The target was a putative zinc-binding protein from Yersiniaceae, associated with type VI secretion. The sequence used may represent a single domain.

Target sequence: MTKPIIVLGDKTDHGGVVTTACSGFKSQGSLVACEGDTVVCPQHGTTVIIGHAQGFSVGGKNVAREGDQTSCGARLIARHYSLSSGR

Starting binder, a 122-residue nanobody: QVQLQESGGGLVQAGGSLRLSCAASGNIDSISSMGWYRQAPGKERELVAGINYRGTALYADSVKGRFTISRDNAKNTVYLQMNSLKPEDTAVYYCAVWRENDIFSESSVDYWGQGTQVTVSS

Predicted starting complex, target first:
């Protein structure tokens, strides 16, 4: 089972926000973030996605998934998995 | 409408190689991303690889380092070079085409190929 994909505007458990998403792909209409994309953390400033989850890669960088960490140790939270793709 | 013509499947021994092709015709100006899904017996379709209009490639981790996706925008054709094939790669491979780059849900695919069987014997 794969974890939900992280997109631009998703949050962290530190209250951070994903501010770049440079994969060149979308998920459910939103730009997909990868390892190395920026998360602005209110506690730690500008941080980056480290990307640990197994799944997909783009240009050698892991596609970010829920639970992946940022460089400040925050965990990414996907907003799209709670909306269901039950189309 | 867009029509897709797949080719290149077949039977191959483990460790072998195959190259899949998928040529798009018809209303091709609407195409953004192209790629491949696969479905093994009794399993859900899964995304294998995708490539956007700019040539950026995405791979499932299960095939990374063994498969290479490429596209020829002048011919509206996507290729999947499959090396170091394993029995677990056995599946029907479906060409998929998106008008947008929304490739992570099979329900977002705008056009499907008819599928080509790849069988990897041990």
């Amino acid at each position: 089972m794969t974890k939900p994909i992280i997109v631009l505007g998703d949050k962290t458990d530190h209250g951070g926000v994903v501010t770049t998403a440079c994969s060149g792909f979308k998920s459910q209409g939103s730009l997909v973030a990868c390892e190395g994309d920026t998360v602005v953390c209110p506690q730690h400033g500008t941080t980056v996605i480290i990307g640990h989850a197994q799944g997909f890669s783009v240009g050698g960088k892991n596609v970010a998934r829920e639970g992946d960490q940022t460089s400040c140790g925050a965990r990414l939270i996907a907003r799209h998995y709670s909306l269901s793709s039950g189309r | 409408q867009v029509q897709l013509q797949e080719s290149g499947g077949g039977l191959v021994q483990a460790g072998g190689s195959l190259r899949l092709s998928c040529a798009a015709s018809g209303n091709i100006d609407s195409i953004s991303s192209m790629g491949w899904y696969r479905q093994a017996p009794g399993k859900e379709r899964e995304l294998v690889a995708g490539i956007n209009y700019r040539g950026t490639a995405l791979y499932a981790d299960s095939v990374k380092g063994r498969f290479t996706i490429s596209r020829d925008n002048a011919k509206n054709t996507v290729y999947l070079q499959m090396n170091s094939l394993k029995p677990e790669d056995t599946a029907v491979y479906y060409c998929a085409v998106w008008r947008e780059n929304d490739i992570f849900s099979e329900s977002s695919v705008d056009y499907w190929g008819q599928g080509t069987q790849v069988t990897v014997s041990s």

The site centred on the target's Ser23–Gly29 loop and Phe56–Val58 strand, combining exposed backbone with hydrophobic side chains such as Phe25 and Phe56. The binder's CDR3 lay along the loop, while CDR2 and nearby framework residues met the strand. All structures and outcomes came from computational prediction, and binding was never measured. In each round a script edited the baseline, meaning the best binder so far.

## Round 1

With N52L, A57P and D102G in the binder, predicted binding worsened greatly, and no reliable pose emerged. Binder Asn52 had hydrogen-bonded to the backbone of target Gly24, and binder Asp102 to that of target Gln28 and Gly29. Neither leucine nor glycine offers side-chain hydrogen bonds, which may explain the loss.

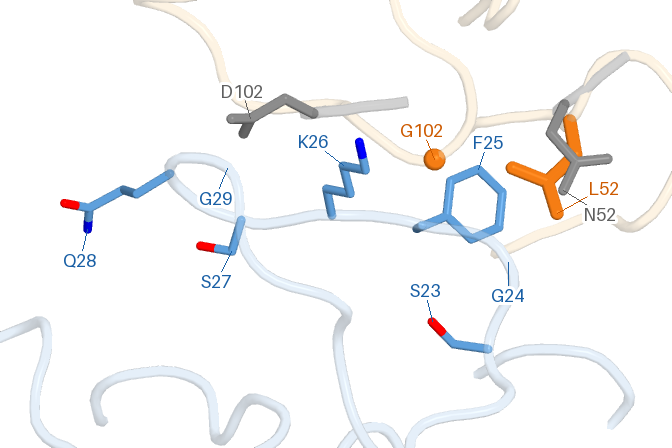
D102G and N52L overlaid on the earlier pose near target Gly24 and Gln28, with old side chains gray, new ones orange and target residues blue. Dashes in these pictures mark polar contacts in a single prediction; the text goes by what most predictions agree on, which may be fewer bonds.

## Round 2

Under N52R and Y59I, predicted affinity rose, and both edits entered the baseline. Binder Arg52 kept the hydrogen bond to target Gly24 and the contact with target Phe25, and its longer side chain also rested against that glycine. Binder Ile59 retained the backbone pairing with target Ser57, which gained hydrogen bonds from binder Asp61 and Lys64. Either edit could have been responsible.

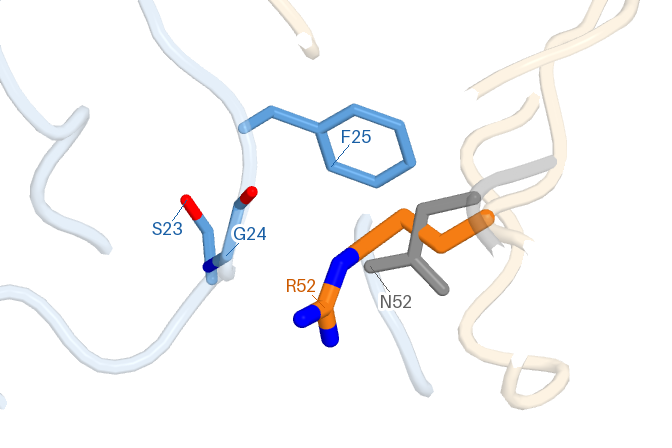
N52R beside target Ser23, Gly24 and Phe25.

## Round 3

With L58F and F104L in place, the binder was predicted to fall far short of the baseline, and could not be placed confidently. Binder Leu58 had nestled among target Phe25, Phe56 and Val58, while binder Phe104 covered a patch including target Ile5, Val32 and Val63. Both replacements were hydrophobic, suggesting that shape also mattered.

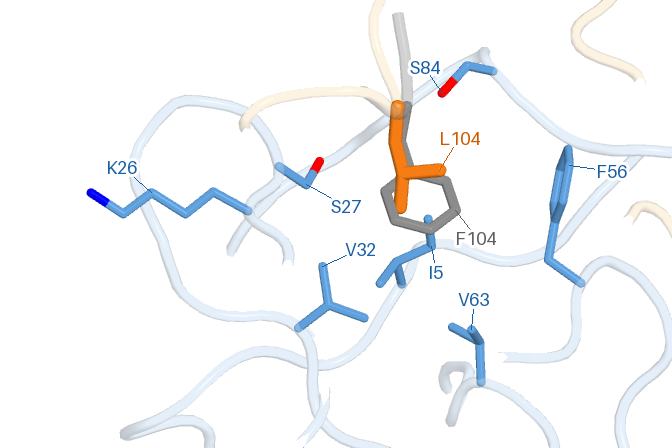
F104L among target Ile5, Val32, Phe56 and Val63.

## Round 4

Versus the baseline, the I51F, R52M and A57F variant was predicted to be the weaker binder. Binder Met52 still touched target Gly24 and Phe25 but lacked arginine's hydrogen bond. Binder Phe57 lost the backbone bond that alanine had made with target Gly59, and binder Phe51 found no lasting contact.

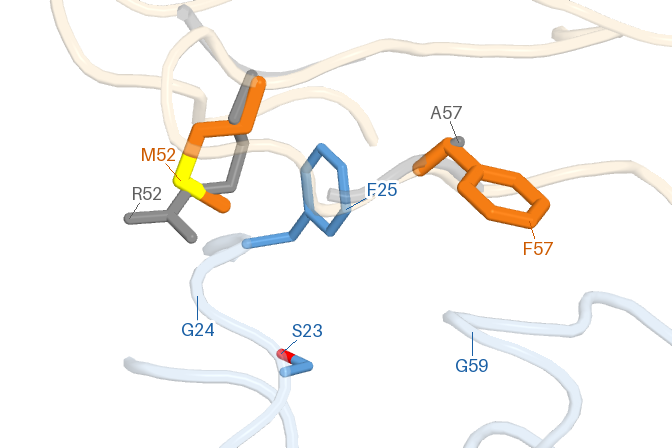
R52M and A57F near target Gly24, Phe25 and Gly59.

## Round 5

Carrying G50Q and I59V, the modelled complex appeared less stable than the baseline. Binder Gln50 gained packing against target Phe25, and binder Val59 kept the strand pairing. However, CDR3 lost packing against target Ser27, Gln28 and Val32, which perhaps outweighed the gain.

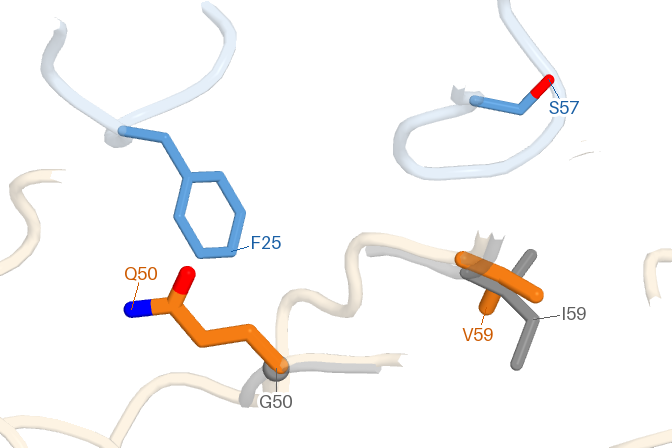
I59V and G50Q with target Phe25 and Ser57.

## Round 6

After R52L and L58R, computed binding worsened sharply, leaving no dependable pose. Leucine removed the group that had bonded to target Gly24, while arginine brought a charge to the hydrophobic cluster of target Phe25, Phe56 and Val58. Both were plausibly costly.

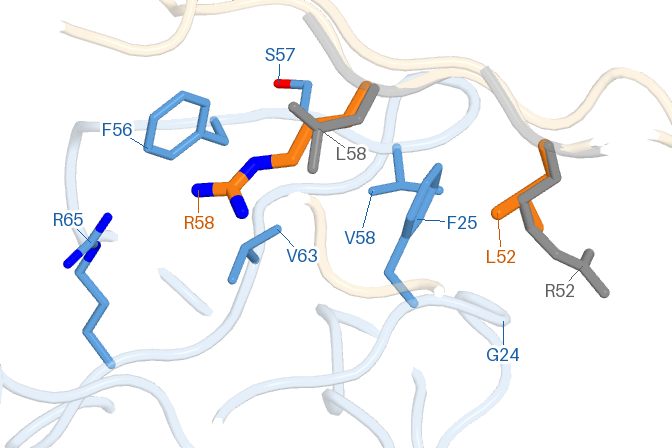
L58R and R52L overlaid on the earlier pose near target Gly24, Phe25 and Phe56.

## Round 7

Under A57Y and D102R, expected affinity dropped steeply, and the binder's placement became uncertain. Binder Asp102 had bonded to the backbone of target Gln28 and Gly29. A carboxylate can accept hydrogen bonds from backbone amides, whereas arginine's side chain donates them, so it probably suited this loop poorly.

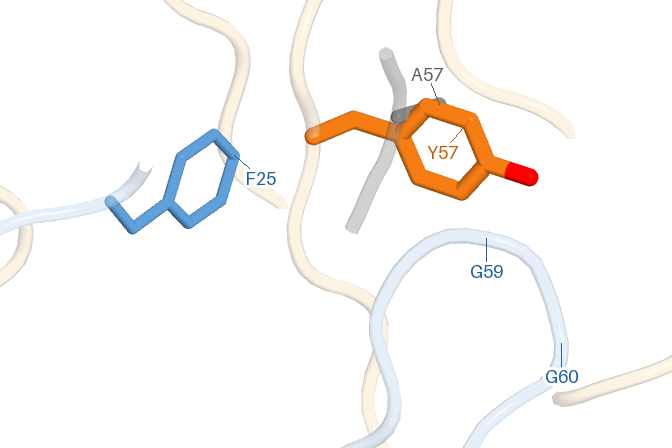
A57Y near target Phe25, Gly59 and Gly60.

## Round 8

With R52I, L58K and F104W in place, the binder greatly underperformed the baseline in the prediction. No trustworthy pose remained to separate the possible causes: a lost bond to target Gly24, a charge beside target Phe56, and a bulkier ring against target Ile5 and Val32.

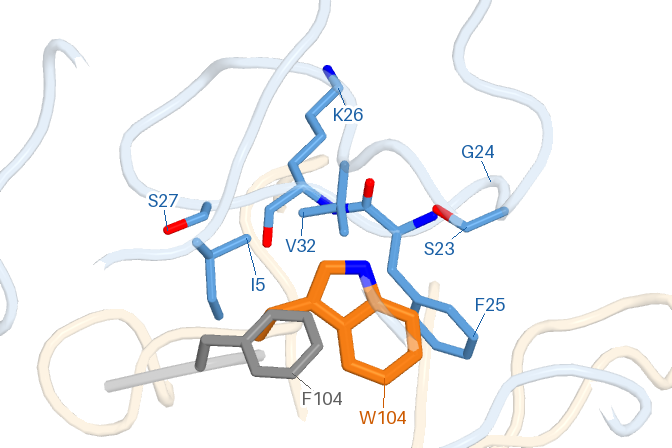
F104W overlaid on the earlier pose near target Ile5, Ser27 and Val32.

## Round 9

Against the baseline, the I59S and D102W variant was expected to bind far more weakly, and had no convincing pose. Binder Ile59 had paired with target Ser57 through its backbone, as serine also could. Suspicion therefore fell more on the bulky tryptophan replacing an acid beside target Gln28 and Gly29.

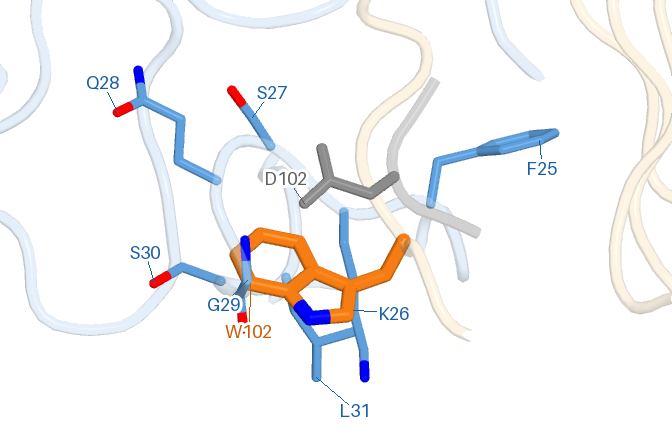
D102W overlaid on the earlier pose along target Lys26 to Gly29.

## Round 10

Carrying I59Y, E100G and F104T, the computed complex looked less stable than the baseline. Binder Gly100 gave up glutamate's salt bridge to target Lys26, and the small binder Thr104 reached only Ile5 of the target's hydrophobic patch. Restoring binder Tyr59 preserved the backbone pairing with target Ser57, but the hydrogen bonds gained there in round 2 disappeared.

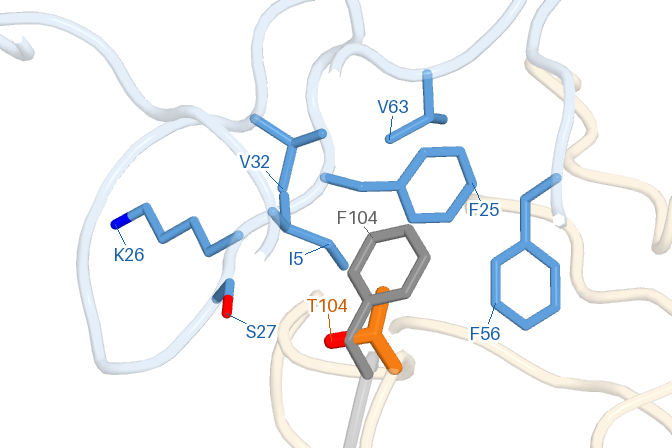
F104T facing target Ile5, Val32, Phe56 and Val63.

## Round 11

With A57G, D102E and F104L, predicted binding worsened. Binder Glu102 reproduced aspartate's loop contacts, so the cost probably lay elsewhere. Binder Gly57 lost the backbone bond to target Gly59, and binder Leu104, smaller than phenylalanine, no longer reached target Ser27 or Val63.

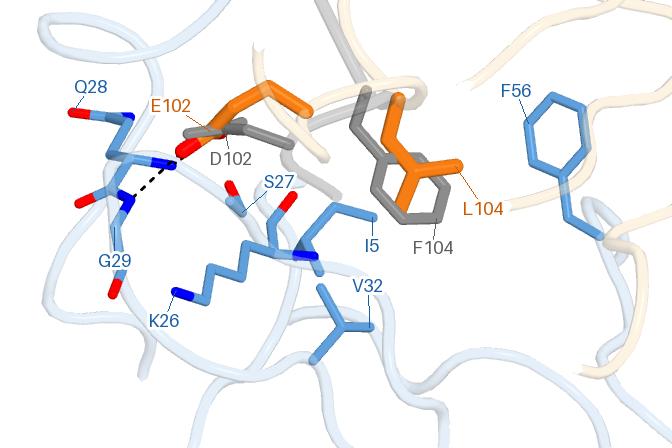
F104L and D102E near target Ile5, Gln28, Gly29 and Phe56.

## Round 12

Under L58I and I103G, modelled affinity fell a long way, with no credible pose. Glycine removed the binder side chain at 103 that had leaned on target Phe25. Isoleucine branches closer to the backbone than leucine and may have fitted poorly among target Phe25, Phe56 and Val58.

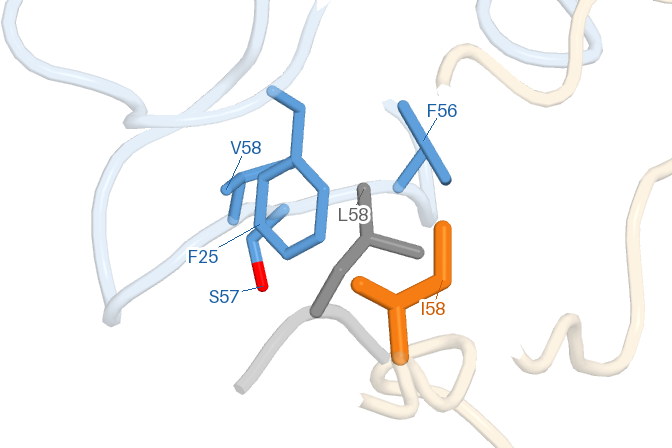
L58I among target Phe25, Phe56 and Val58.

## Round 13

With T56M, I59A and D102Y in place, the binder was predicted to trail the baseline badly, and its position was unresolved. Binder Thr56 had only grazed the target, and binder Ile59 had bonded through its backbone. Losing the acid beside target Gln28 and Gly29 again seemed the likeliest cause.

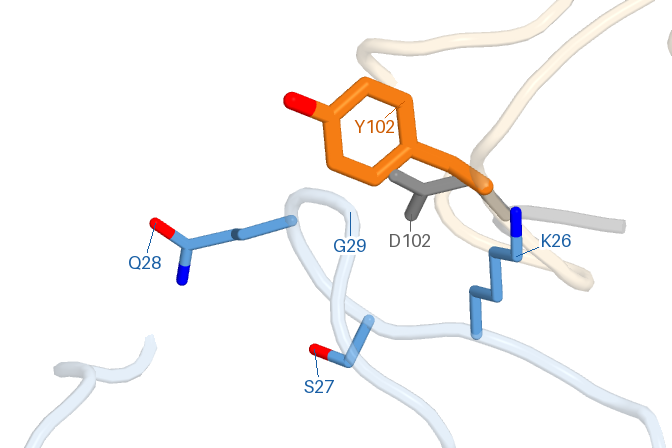
D102Y overlaid on the earlier pose along target Lys26 to Gly29.

## Round 14

Relative to the baseline, the A57H and D102S variant was computed to be a much weaker binder, lacking a reliable pose. Serine is polar but neutral, and perhaps too short to reproduce aspartate's bonds to the target loop. Histidine may also have disturbed the backbone bond to target Gly59.

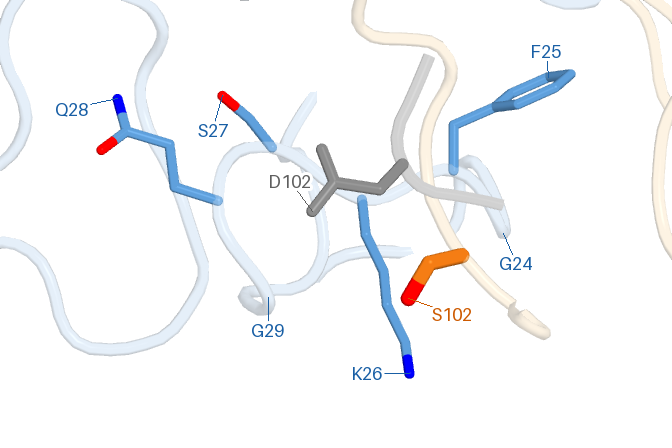
D102S overlaid on the earlier pose along target Gly24 to Gly29.

## Round 15

Carrying S33V, N101T and D102E, the modelled complex appeared more stable and became the baseline. Binder Val33 pressed against target Phe25, which serine had only brushed, and binder Glu102 preserved the acid's loop bonds. Binder Thr101 lost asparagine's bond to target Gly24, and binder Ile103 its backbone bond to target Lys26. The added hydrophobic contact may have compensated, along with new bonds from binder Asp61 to the backbone of target Gln54 and Phe56.

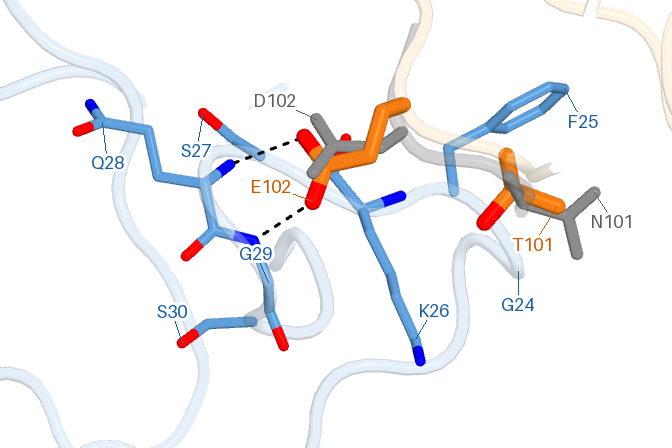
D102E and N101T beside target Gly24 to Ser30.

## Round 16

After A57Y, I103P and F104Y, predicted binding worsened greatly. Binder Tyr57 lost the backbone bond to target Gly59. Binder Pro103 still touched target Phe25, and binder Tyr104 still met target Ile5, Val32 and Phe56. The modest contact changes did not explain so large a drop, though proline's rigidity or a hydroxyl in nonpolar surroundings might have contributed.

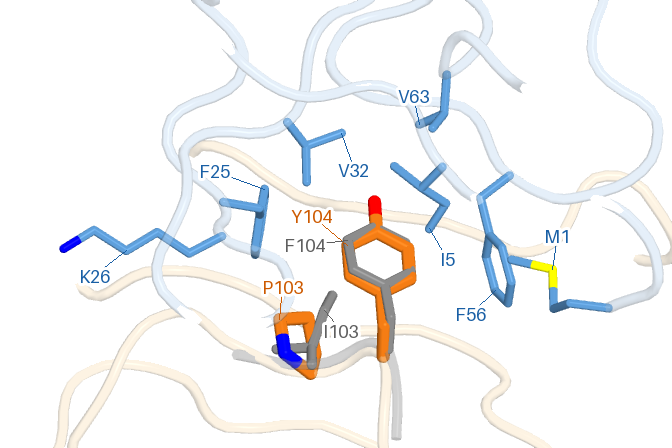
F104Y and I103P near target Ile5, Phe25, Val32 and Phe56.

## Round 17

Under D29S, I31R and T101H, computed affinity moved upward, and all three edits joined the baseline. Binder His101 stopped packing against target Phe25 but kept its backbone bond to target Lys26, and binder Ile103 regained its own bond to that lysine. Binder Ser29 made no lasting contact, while binder Arg31 put a positive charge near target Lys26, normally a penalty. With bonds also lost along the target strand, the contacts did not clearly explain the gain.

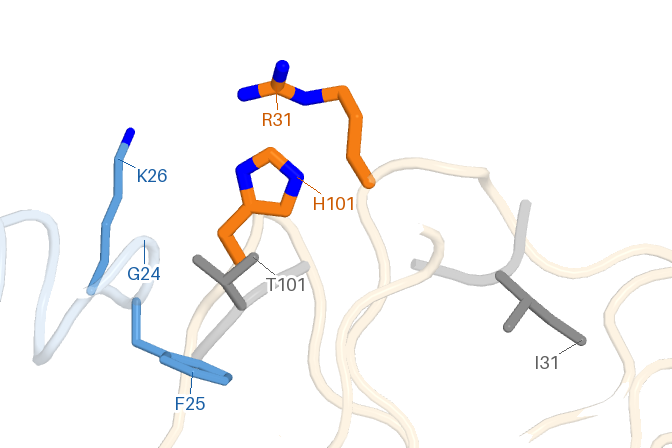
T101H and I31R near target Gly24, Phe25 and Lys26.

## Round 18

With L58F, I59L and I103L in place, the binder was predicted to perform far below the baseline, and no clear pose survived. As in round 3, a larger ring replacing binder Leu58 may have crowded target Phe25, Phe56 and Val58, although neither round tested that edit alone.

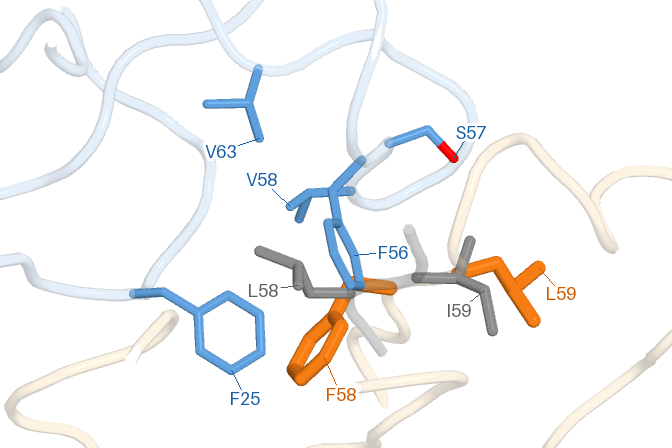
L58F and I59L beside target Phe25 and Phe56 to Val58.

## Round 19

Versus the baseline, the E100Q, F104A and S105K variant was predicted to bind far more weakly. Binder Ala104 lost all of phenylalanine's packing against target Ile5, Val32, Phe56, Val63 and Leu83. Binder positions 100 and 105 only skimmed the target before and after, making the vacated patch the likeliest cause.

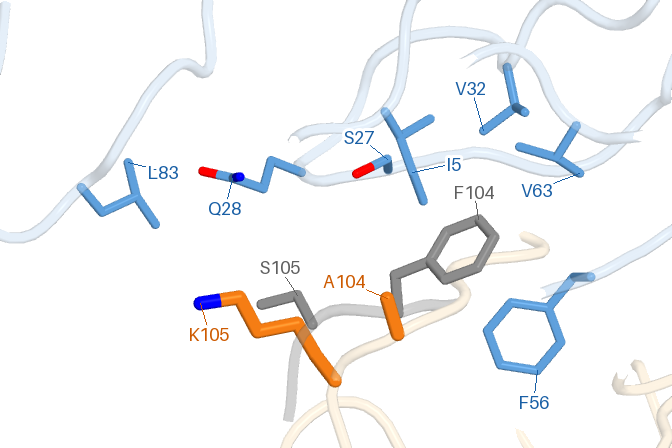
F104A and S105K near target Ile5, Gln28, Phe56 and Leu83.

## The resulting design

The best design came from round 17 and was predicted to bind far better than the start, with a confidently modelled interface. It carried D29S, I31R, S33V, N52R, Y59I, N101H and D102E.

Final sequence: QVQLQESGGGLVQAGGSLRLSCAASGNISSRSVMGWYRQAPGKERELVAGIRYRGTALIADSVKGRFTISRDNAKNTVYLQMNSLKPEDTAVYYCAVWREHEIFSESSVDYWGQGTQVTVSS

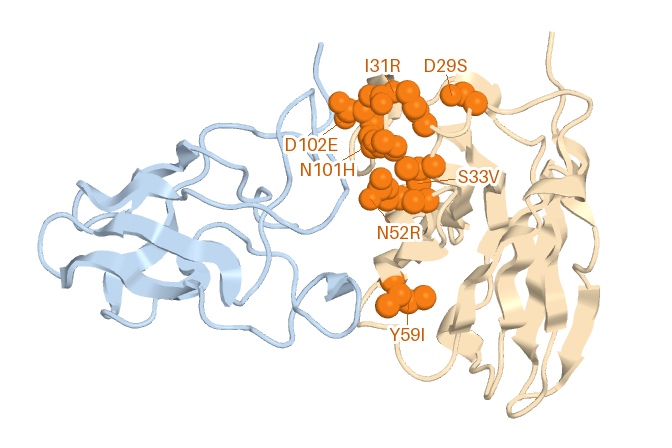
The whole final complex, with the target pale blue, the binder pale orange and side chains that differ from the start as orange spheres.

## What this target wants

Because edits always came in groups, the preferences at single positions are inferences. The predictions favored leucine at binder position 58, against target Phe25, Phe56 and Val58, and aspartate or glutamate at binder position 102, bonding to the backbone of target Gln28 and Gly29. Every variant without a reliable pose had abandoned one of these. They also favored phenylalanine at binder position 104, covering the patch around target Ile5 and Val32.

Around target Gly24 and Phe25, the best design combined a hydrogen-bonding arginine at binder position 52 with hydrophobic valine at 33 and isoleucine at 103. Binder positions 59, 61 and 101 paired with the target through their backbones, and 59 and 101 did so with varied side chains.

The predictions disfavored charging or reshaping binder Leu58, removing the acid at binder position 102, and shrinking or enlarging binder Phe104. Less certainly, they also weighed against hydrophobic residues at binder position 52 and replacements for binder Ala57.